Student: An arginine on one helix of the bacterial ferric uptake regulation protein faces a 76-residue minibinder. Here are both chains.

Target: MKENLEKLNRYIDLKGLRHSTSREQIAKVFFKTQDHITVEALLDEVRKINAKIGLATVYRTLNLLQECGLAMKRDFDTGTVTFEPYSDAHHDHLICTNCGEIIEFFSDDLEKLQDKIAKKYGFVLTDHKMELYGHCKNCS

Starting binder: MKLYIVYTTVKNKKVAEKFIKFLKENGYNLEDIDEYKDGRVGLGVLVTEEEFDEYIREVLRRFGEDIVDIEIQEVR

Co-folded model of the target and the binder:
């Protein structure tokens, strides 16, 4: 959290932008998100803190976060765009092919297996992503 | 119905005040204001697909010499 806000602030300074309370509020809510979030859901959460925040401010903030490497935009061809905080921790997703539900998960055991496989083939991993497609419990 | 966010950066605060007046007089939704240290002002406006062409034409006609940048974002 603190390091992410510092990185954003350095990028904001590089862009020549002044401080914005709304931008900081949106970023703080976004960084507390443990998985993907739609722009609309983020707006709803931020409006609990500041009811005057508009959709354009949320989009602008997310675009700035994406530009400085703190957010990843996800377009799964479902017609809905989501964002998630970037981290060196890997981001794995379960995707329902029927309703479009997206569940982010993390497994330490899976991460260790990935490292073991990479070592076997002489790779030093820098990044990965894994998307598992199927049907969610409501669609199965 | 598609919605767009048109983010217009103008050269200074005086132009921004005129821009805001234009938005109010024509019923456009100003949703975001960003300020730059050098005095530039960014203005985020939400427009419908039906409004989009007229909005862009009017902005360029009224403020063209004072516009630094325009960014367009489709709401998805």
């Amino acid at each position: 959290m603190k390091e992410n806000l510092e990185k954003l602030n350095r990028y904001i300074d590089l862009k020549g932008l002044r401080h914005s309370t709304s931008r900081e509020q949106i970023a703080k809510v976004f960084f507390k998100t443990q998985d993907h979030i739609t722009v609309e859901a983020l707006l709803d959460e931020v409006r609990k803190i500041n009811a005057k925040i508009g959709l354009a401010t949320v989009y602008r903030t997310l675009n700035l976060l994406q530009e400085c490497g703190l957010a990843m935009k996800r377009d799964f061809d479902t017609g809905t765009v989501t964002f998630e905080p970037y981290s060196d921790a890997h981001h794995d997703h379960l995707i329902c092919t029927n309703c479009g539900e997206i569940i982010e998960f993390f497994s330490d055991d899976l991460e260790k297996l990935q490292d073991k496989i990479a070592k076997k083939y002489g790779f030093v991993l820098t990044d990965h992503k894994m998307e598992l497609y199927g049907h969610c419990k409501n669609c199965s | 119905m598609k919605l767009y966010i048109v983010y217009t950066t103008v050269k200074n605060k005086k132009v921004a005040e005129k821009f805001i007046k234009f938005l109010k007089e024509n019923g456009y939704n100003l949703e975001d204001i960003d300020e730059y240290k050098d005095g530039r002002v960014g203005l985020g406006v939400l427009v419908t697909e039906e409004e989009f062409d007229e909005y862009i034409r009017e902005v360029l006609r009224r403020f063209g010499e004072d516009i630094v940048d325009i960014e367009i974002q489709e709401v998805r």

What surrounds that arginine?

Tutor: It is the target's R60, sharing a helix with L55, A56, T57 and Y59, near a loop carrying G16, L17 and R18. The binder meets them mainly with its strands. Nothing here is measured: every structure and effect on binding is a model's prediction. Each step edits the incumbent, the best binder so far.

Student: What comes of E31Q, D32S and G42N together?

Tutor: The modelled interface improves, so all three stay. On the binder's second strand, Q31 keeps hydrogen bonds to the target's L55 and A56 backbone, while S32 loses the aspartate's bond to T57. N42, on the third strand, reaches the target's R60, although binder E71 loses its salt bridge there. No single edit can take the credit.

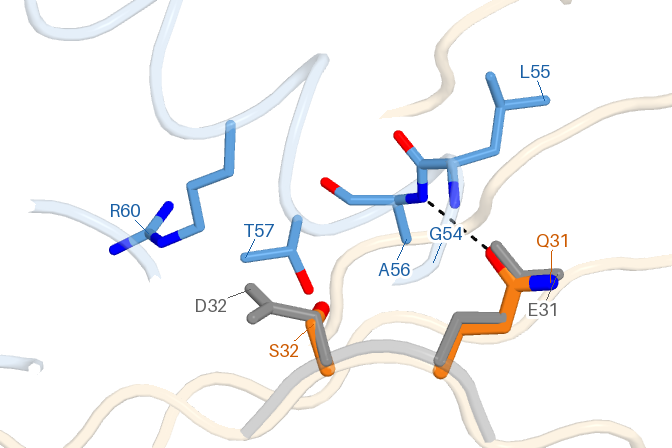
E31Q and D32S by target G54 to T57 and R60, with old side chains gray, new ones orange and target residues blue. The close-ups each come from a single predicted structure, whose polar contacts are dashed; only those that persist from model to model count as bonds in the text.

Student: And E35Q, further along the second strand?

Tutor: The score is about level, so E35 stays. Glutamine gives up a salt bridge to the target's R18 but keeps the backbone pairing and packing, which suggests the charge is dispensable.

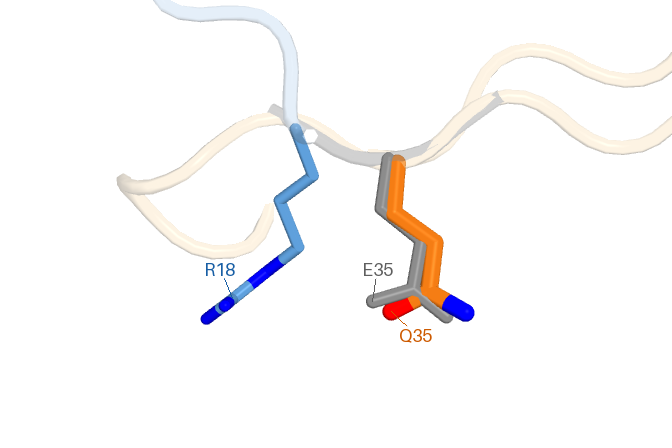
E35Q beside target R18.

Student: What about Y4F, Y7F and E74R?

Tutor: That variant is inferior by the score. On the first strand, F7 still rests against the target's A56 and R60, but lacks the hydroxyl that bonded to their backbone. Position 4 has no lasting contact, and 74 only grazes target Y59. Binder R76 also loses its bonds to Y59 and D75. The missing hydroxyl is a plausible cause, though it isn't isolated.

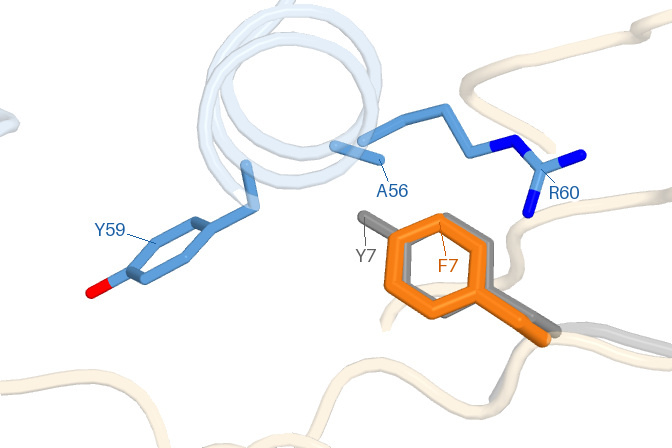
Y7F with target A56, Y59 and R60.

Student: Does E50D change anything?

Tutor: The modelled interface holds steady, and the incumbent remains. This position in the binder's second helix engages the target with neither acid.

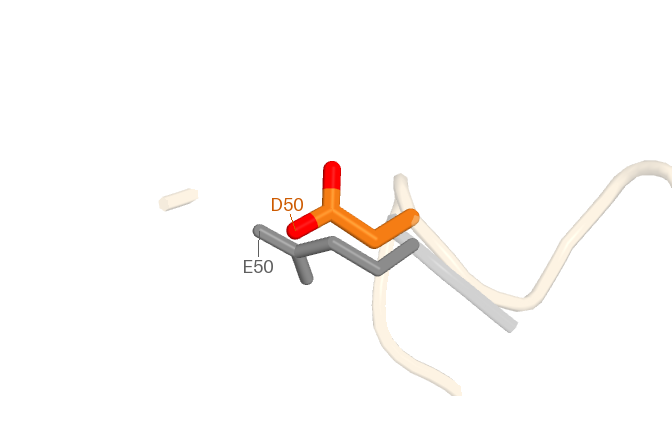
E50D, with no target residue near enough to draw.

Student: And its neighbour, E51Q?

Tutor: It ties by the score and is left behind. Charged or neutral, this side chain stays clear of the target.

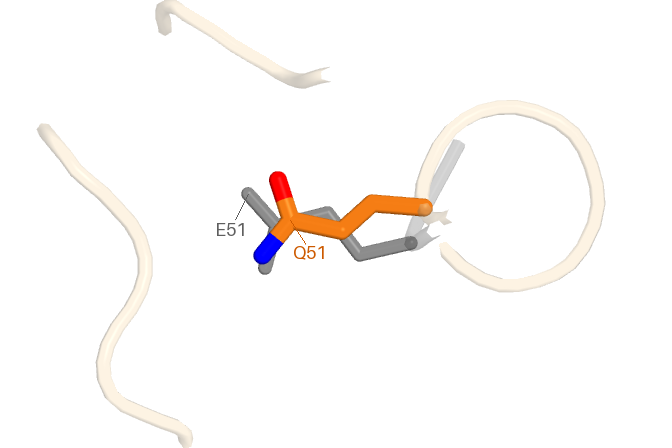
E51Q, with no target residue in range.

Student: How does Y7R fare?

Tutor: It is far inferior by the score. Tyrosine lay against the target's A56 and R60 and bonded to their backbone; with arginine, the binder cannot be placed reliably. Losing the ring and putting positive charge beside R60 probably both hurt.

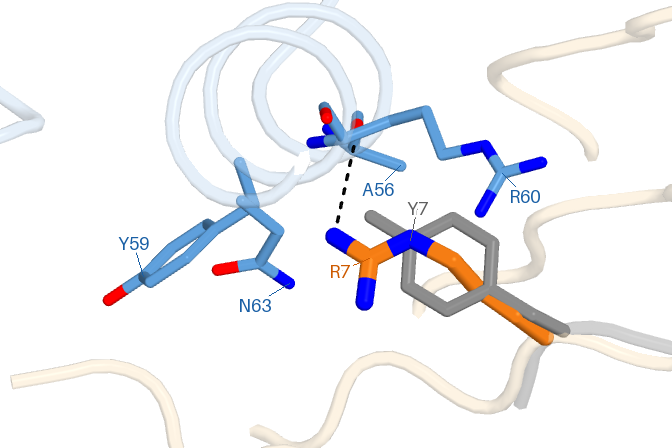
Y7R near target A56, Y59, R60 and N63.

Student: What does L23A do, in the binder's first helix?

Tutor: The modelled interface improves, and A23 joins the incumbent. Neither leucine nor alanine holds any contact with the target. Binder Q31 newly touches the target's G54, but the contacts don't really explain the gain.

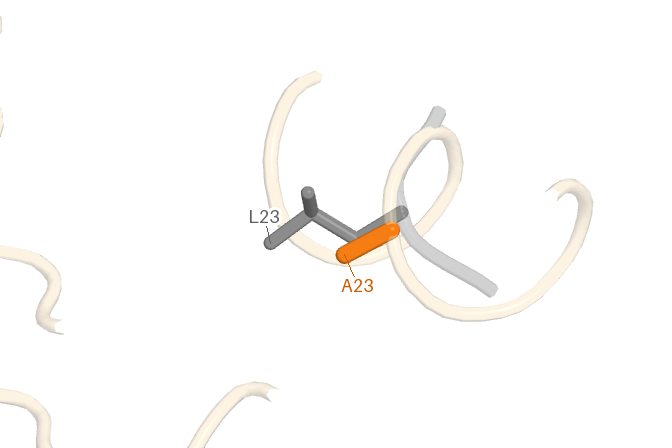
L23A, with no target residue close by.

Student: What happens with Y36R, on the second strand?

Tutor: The modelled interface deteriorates sharply. Y36 covered the target's G16 and L17 while hydrogen bonding to R60, linking loop and helix. The arginine variant has no dependable docking arrangement, perhaps because a flexible cation cannot replace that ring.

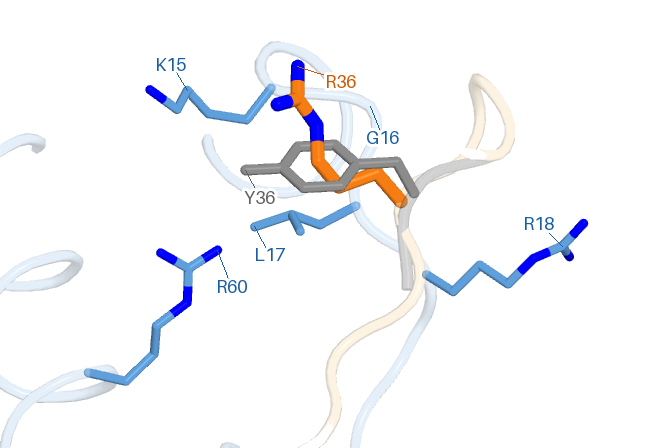
Y36R laid onto the earlier design's pose, with target K15 to R18 and R60.

Student: And Y36S?

Tutor: Also far inferior by the score, with the binder's placement again uncertain. Serine adds no charge, so repulsion cannot explain both results. More likely, the site needs tyrosine's broad face against the target's loop and its reach to R60.

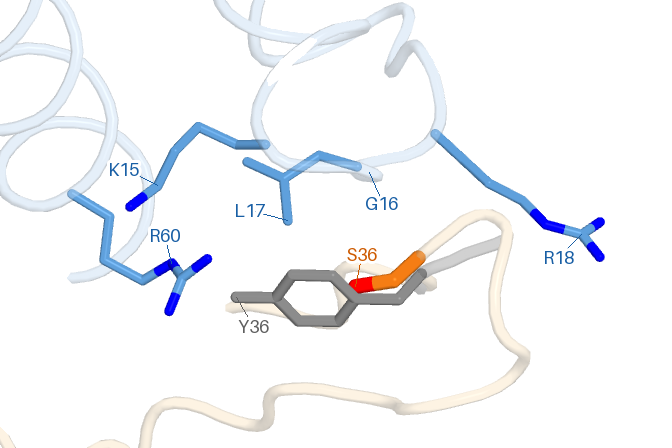
Y36S with target K15 to R18 and R60.

Student: What about K18E, E58Q and R62K together?

Tutor: The score hardly moves, so none is kept. All lie in the binder's helices, without stable target contacts before or after.

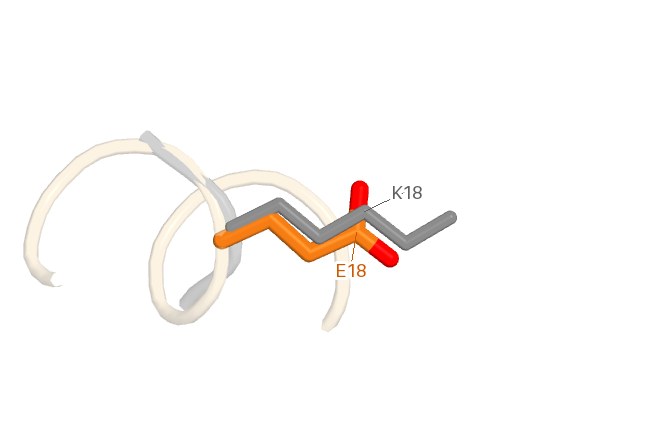
K18E, with no target residue near enough to show.

Student: How about N42M, G44A and R76Y?

Tutor: The modelled interface deteriorates greatly. M42 still meets the target's R60, and position 44 still only brushes A56. At the binder's tip, Y76 trades the salt bridge with target D75 for contacts with K73 and Y59. Meanwhile binder Y7 loses its hold on A56, and I5 leaves L55. Added bulk on the third strand may push the target's helix away, but the edits cannot be separated.

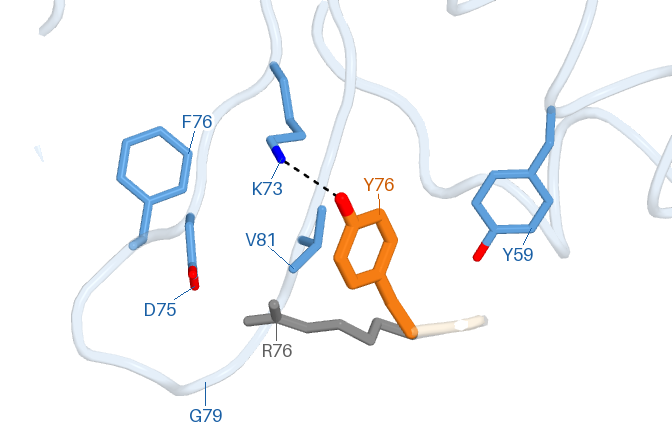
R76Y among target Y59, K73, D75, F76, G79 and V81.

Student: Does I56V matter?

Tutor: Not appreciably by the score, and I56 stays. Both side chains, in the binder's second helix, sit apart from the interface.

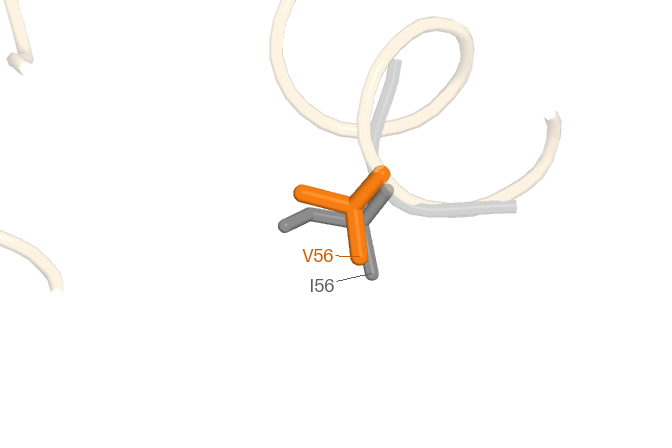
I56V, with no target residue within drawing range.

Student: What is the result of Q31D?

Tutor: It is superior by the score and becomes the incumbent. Aspartate keeps the hydrogen bonds to the target's L55 and A56 backbone and adds bonds to T57's backbone and side chain. A helix begins here, exposing backbone NH groups, and a short carboxylate probably caps them well. Binder L46 also settles against L55 and A56, while I5 lets go of L55.

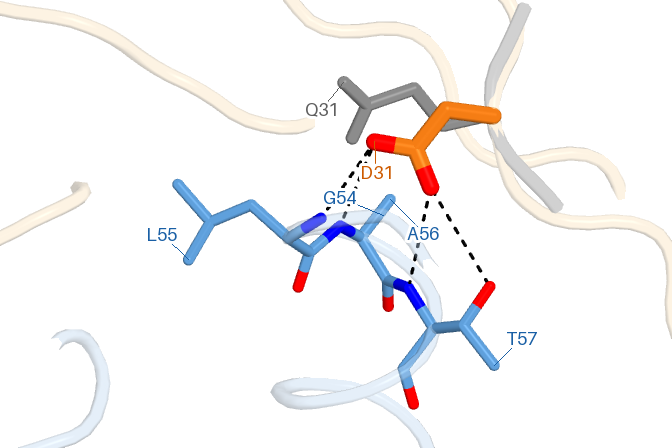
Q31D at target G54, L55, A56 and T57.

Student: And I5Q, on the first strand?

Tutor: By the score it is much inferior. Glutamine still touches the target's A56 and Y59, but nearby contacts vanish: binder L46 with A56, V75 with L55, and R76's backbone bond with Y59. A polar amide presumably unsettles this hydrophobic cluster.

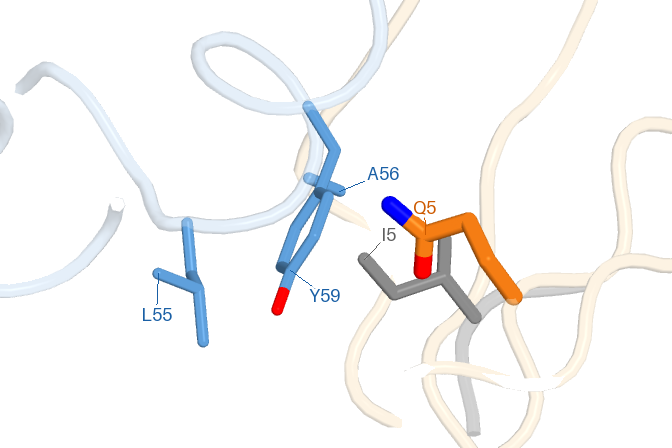
I5Q against target L55, A56 and Y59.

Student: What does D31S give?

Tutor: The modelled interface deteriorates, so D31 stays. Serine retains only the bond from its own backbone to the target's T57, and binder L46 parts from L55 and A56. That supports the capping interpretation: shortness alone seems insufficient.

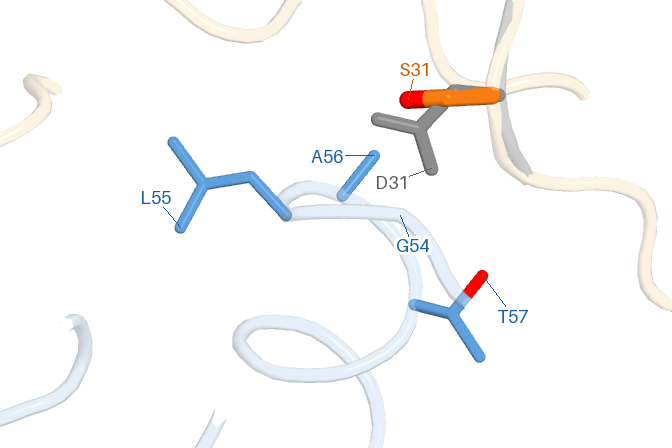
D31S at target G54 to T57.

Student: And R76M?

Tutor: It comes out even by the score, leaving R76 in place. Methionine loses the salt bridge to the target's D75 but keeps the backbone bond to Y59 and the contact with V81. That charge pair apparently contributes little.

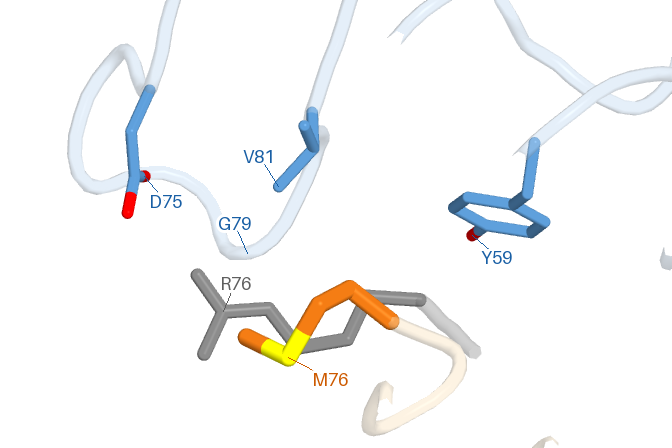
R76M with target Y59, D75, G79 and V81.

Student: What about S32P, L46M and R76K?

Tutor: The combination is inferior by the score. K76 preserves arginine's contacts. P32 leaves the target's A56 and just skims T57, while M46 keeps L55 but loses A56. Binder I33 gains contacts with that helix, yet D31 loses its bonds to the L55 and A56 backbone. Proline may distort the strand beside the cap, though this step cannot single it out.

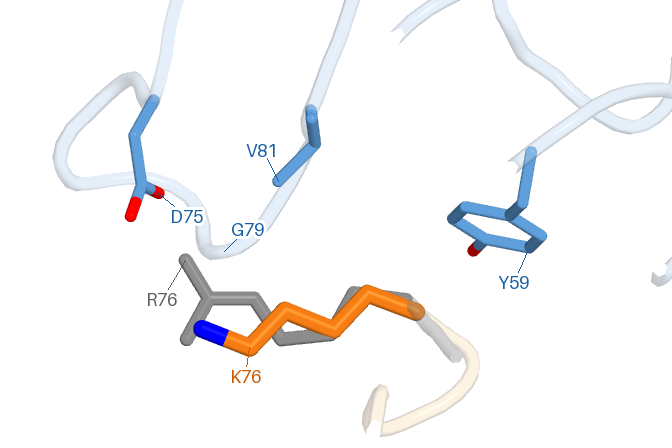
R76K with target Y59, D75, G79 and V81.

Student: Which design is best overall?

Tutor: The incumbent from the Q31D step, far superior to the start by the score and with a confidently predicted interface. It carries L23A, E31D, D32S and G42N.

Final binder: MKLYIVYTTVKNKKVAEKFIKFAKENGYNLDSIDEYKDGRVNLGVLVTEEEFDEYIREVLRRFGEDIVDIEIQEVR

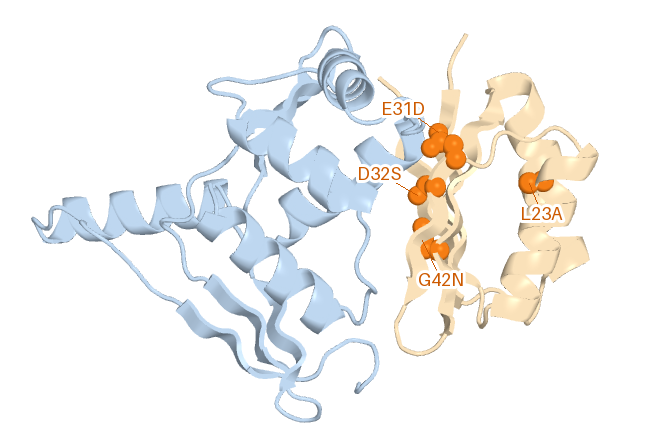
The final complex, target pale blue and binder pale orange, with side chains that differ from the start as orange spheres.

Student: So what does this target want?

Tutor: The predictions favor a short carboxylate at binder position 31, capping the target's helix at L55 to T57. They favor tyrosine at 7, against A56 and R60, and at 36, spanning G16, L17 and R60. Position 5 suits a hydrophobic side chain, which joins L46 and V75 over the target's L55, A56 and Y59. Binder D34 pairs with the target's R23 and R60, and K37 with D13, though neither is tested by an edit.

The charges at binder positions 35 and 76 look optional, and most helix edits make little difference. The predictions argue against arginine at 7 or 36, serine at 31 or 36, and glutamine at 5. Proline at 32 and extra bulk at 42 and 44 are suspect too, on the weaker evidence of combined edits.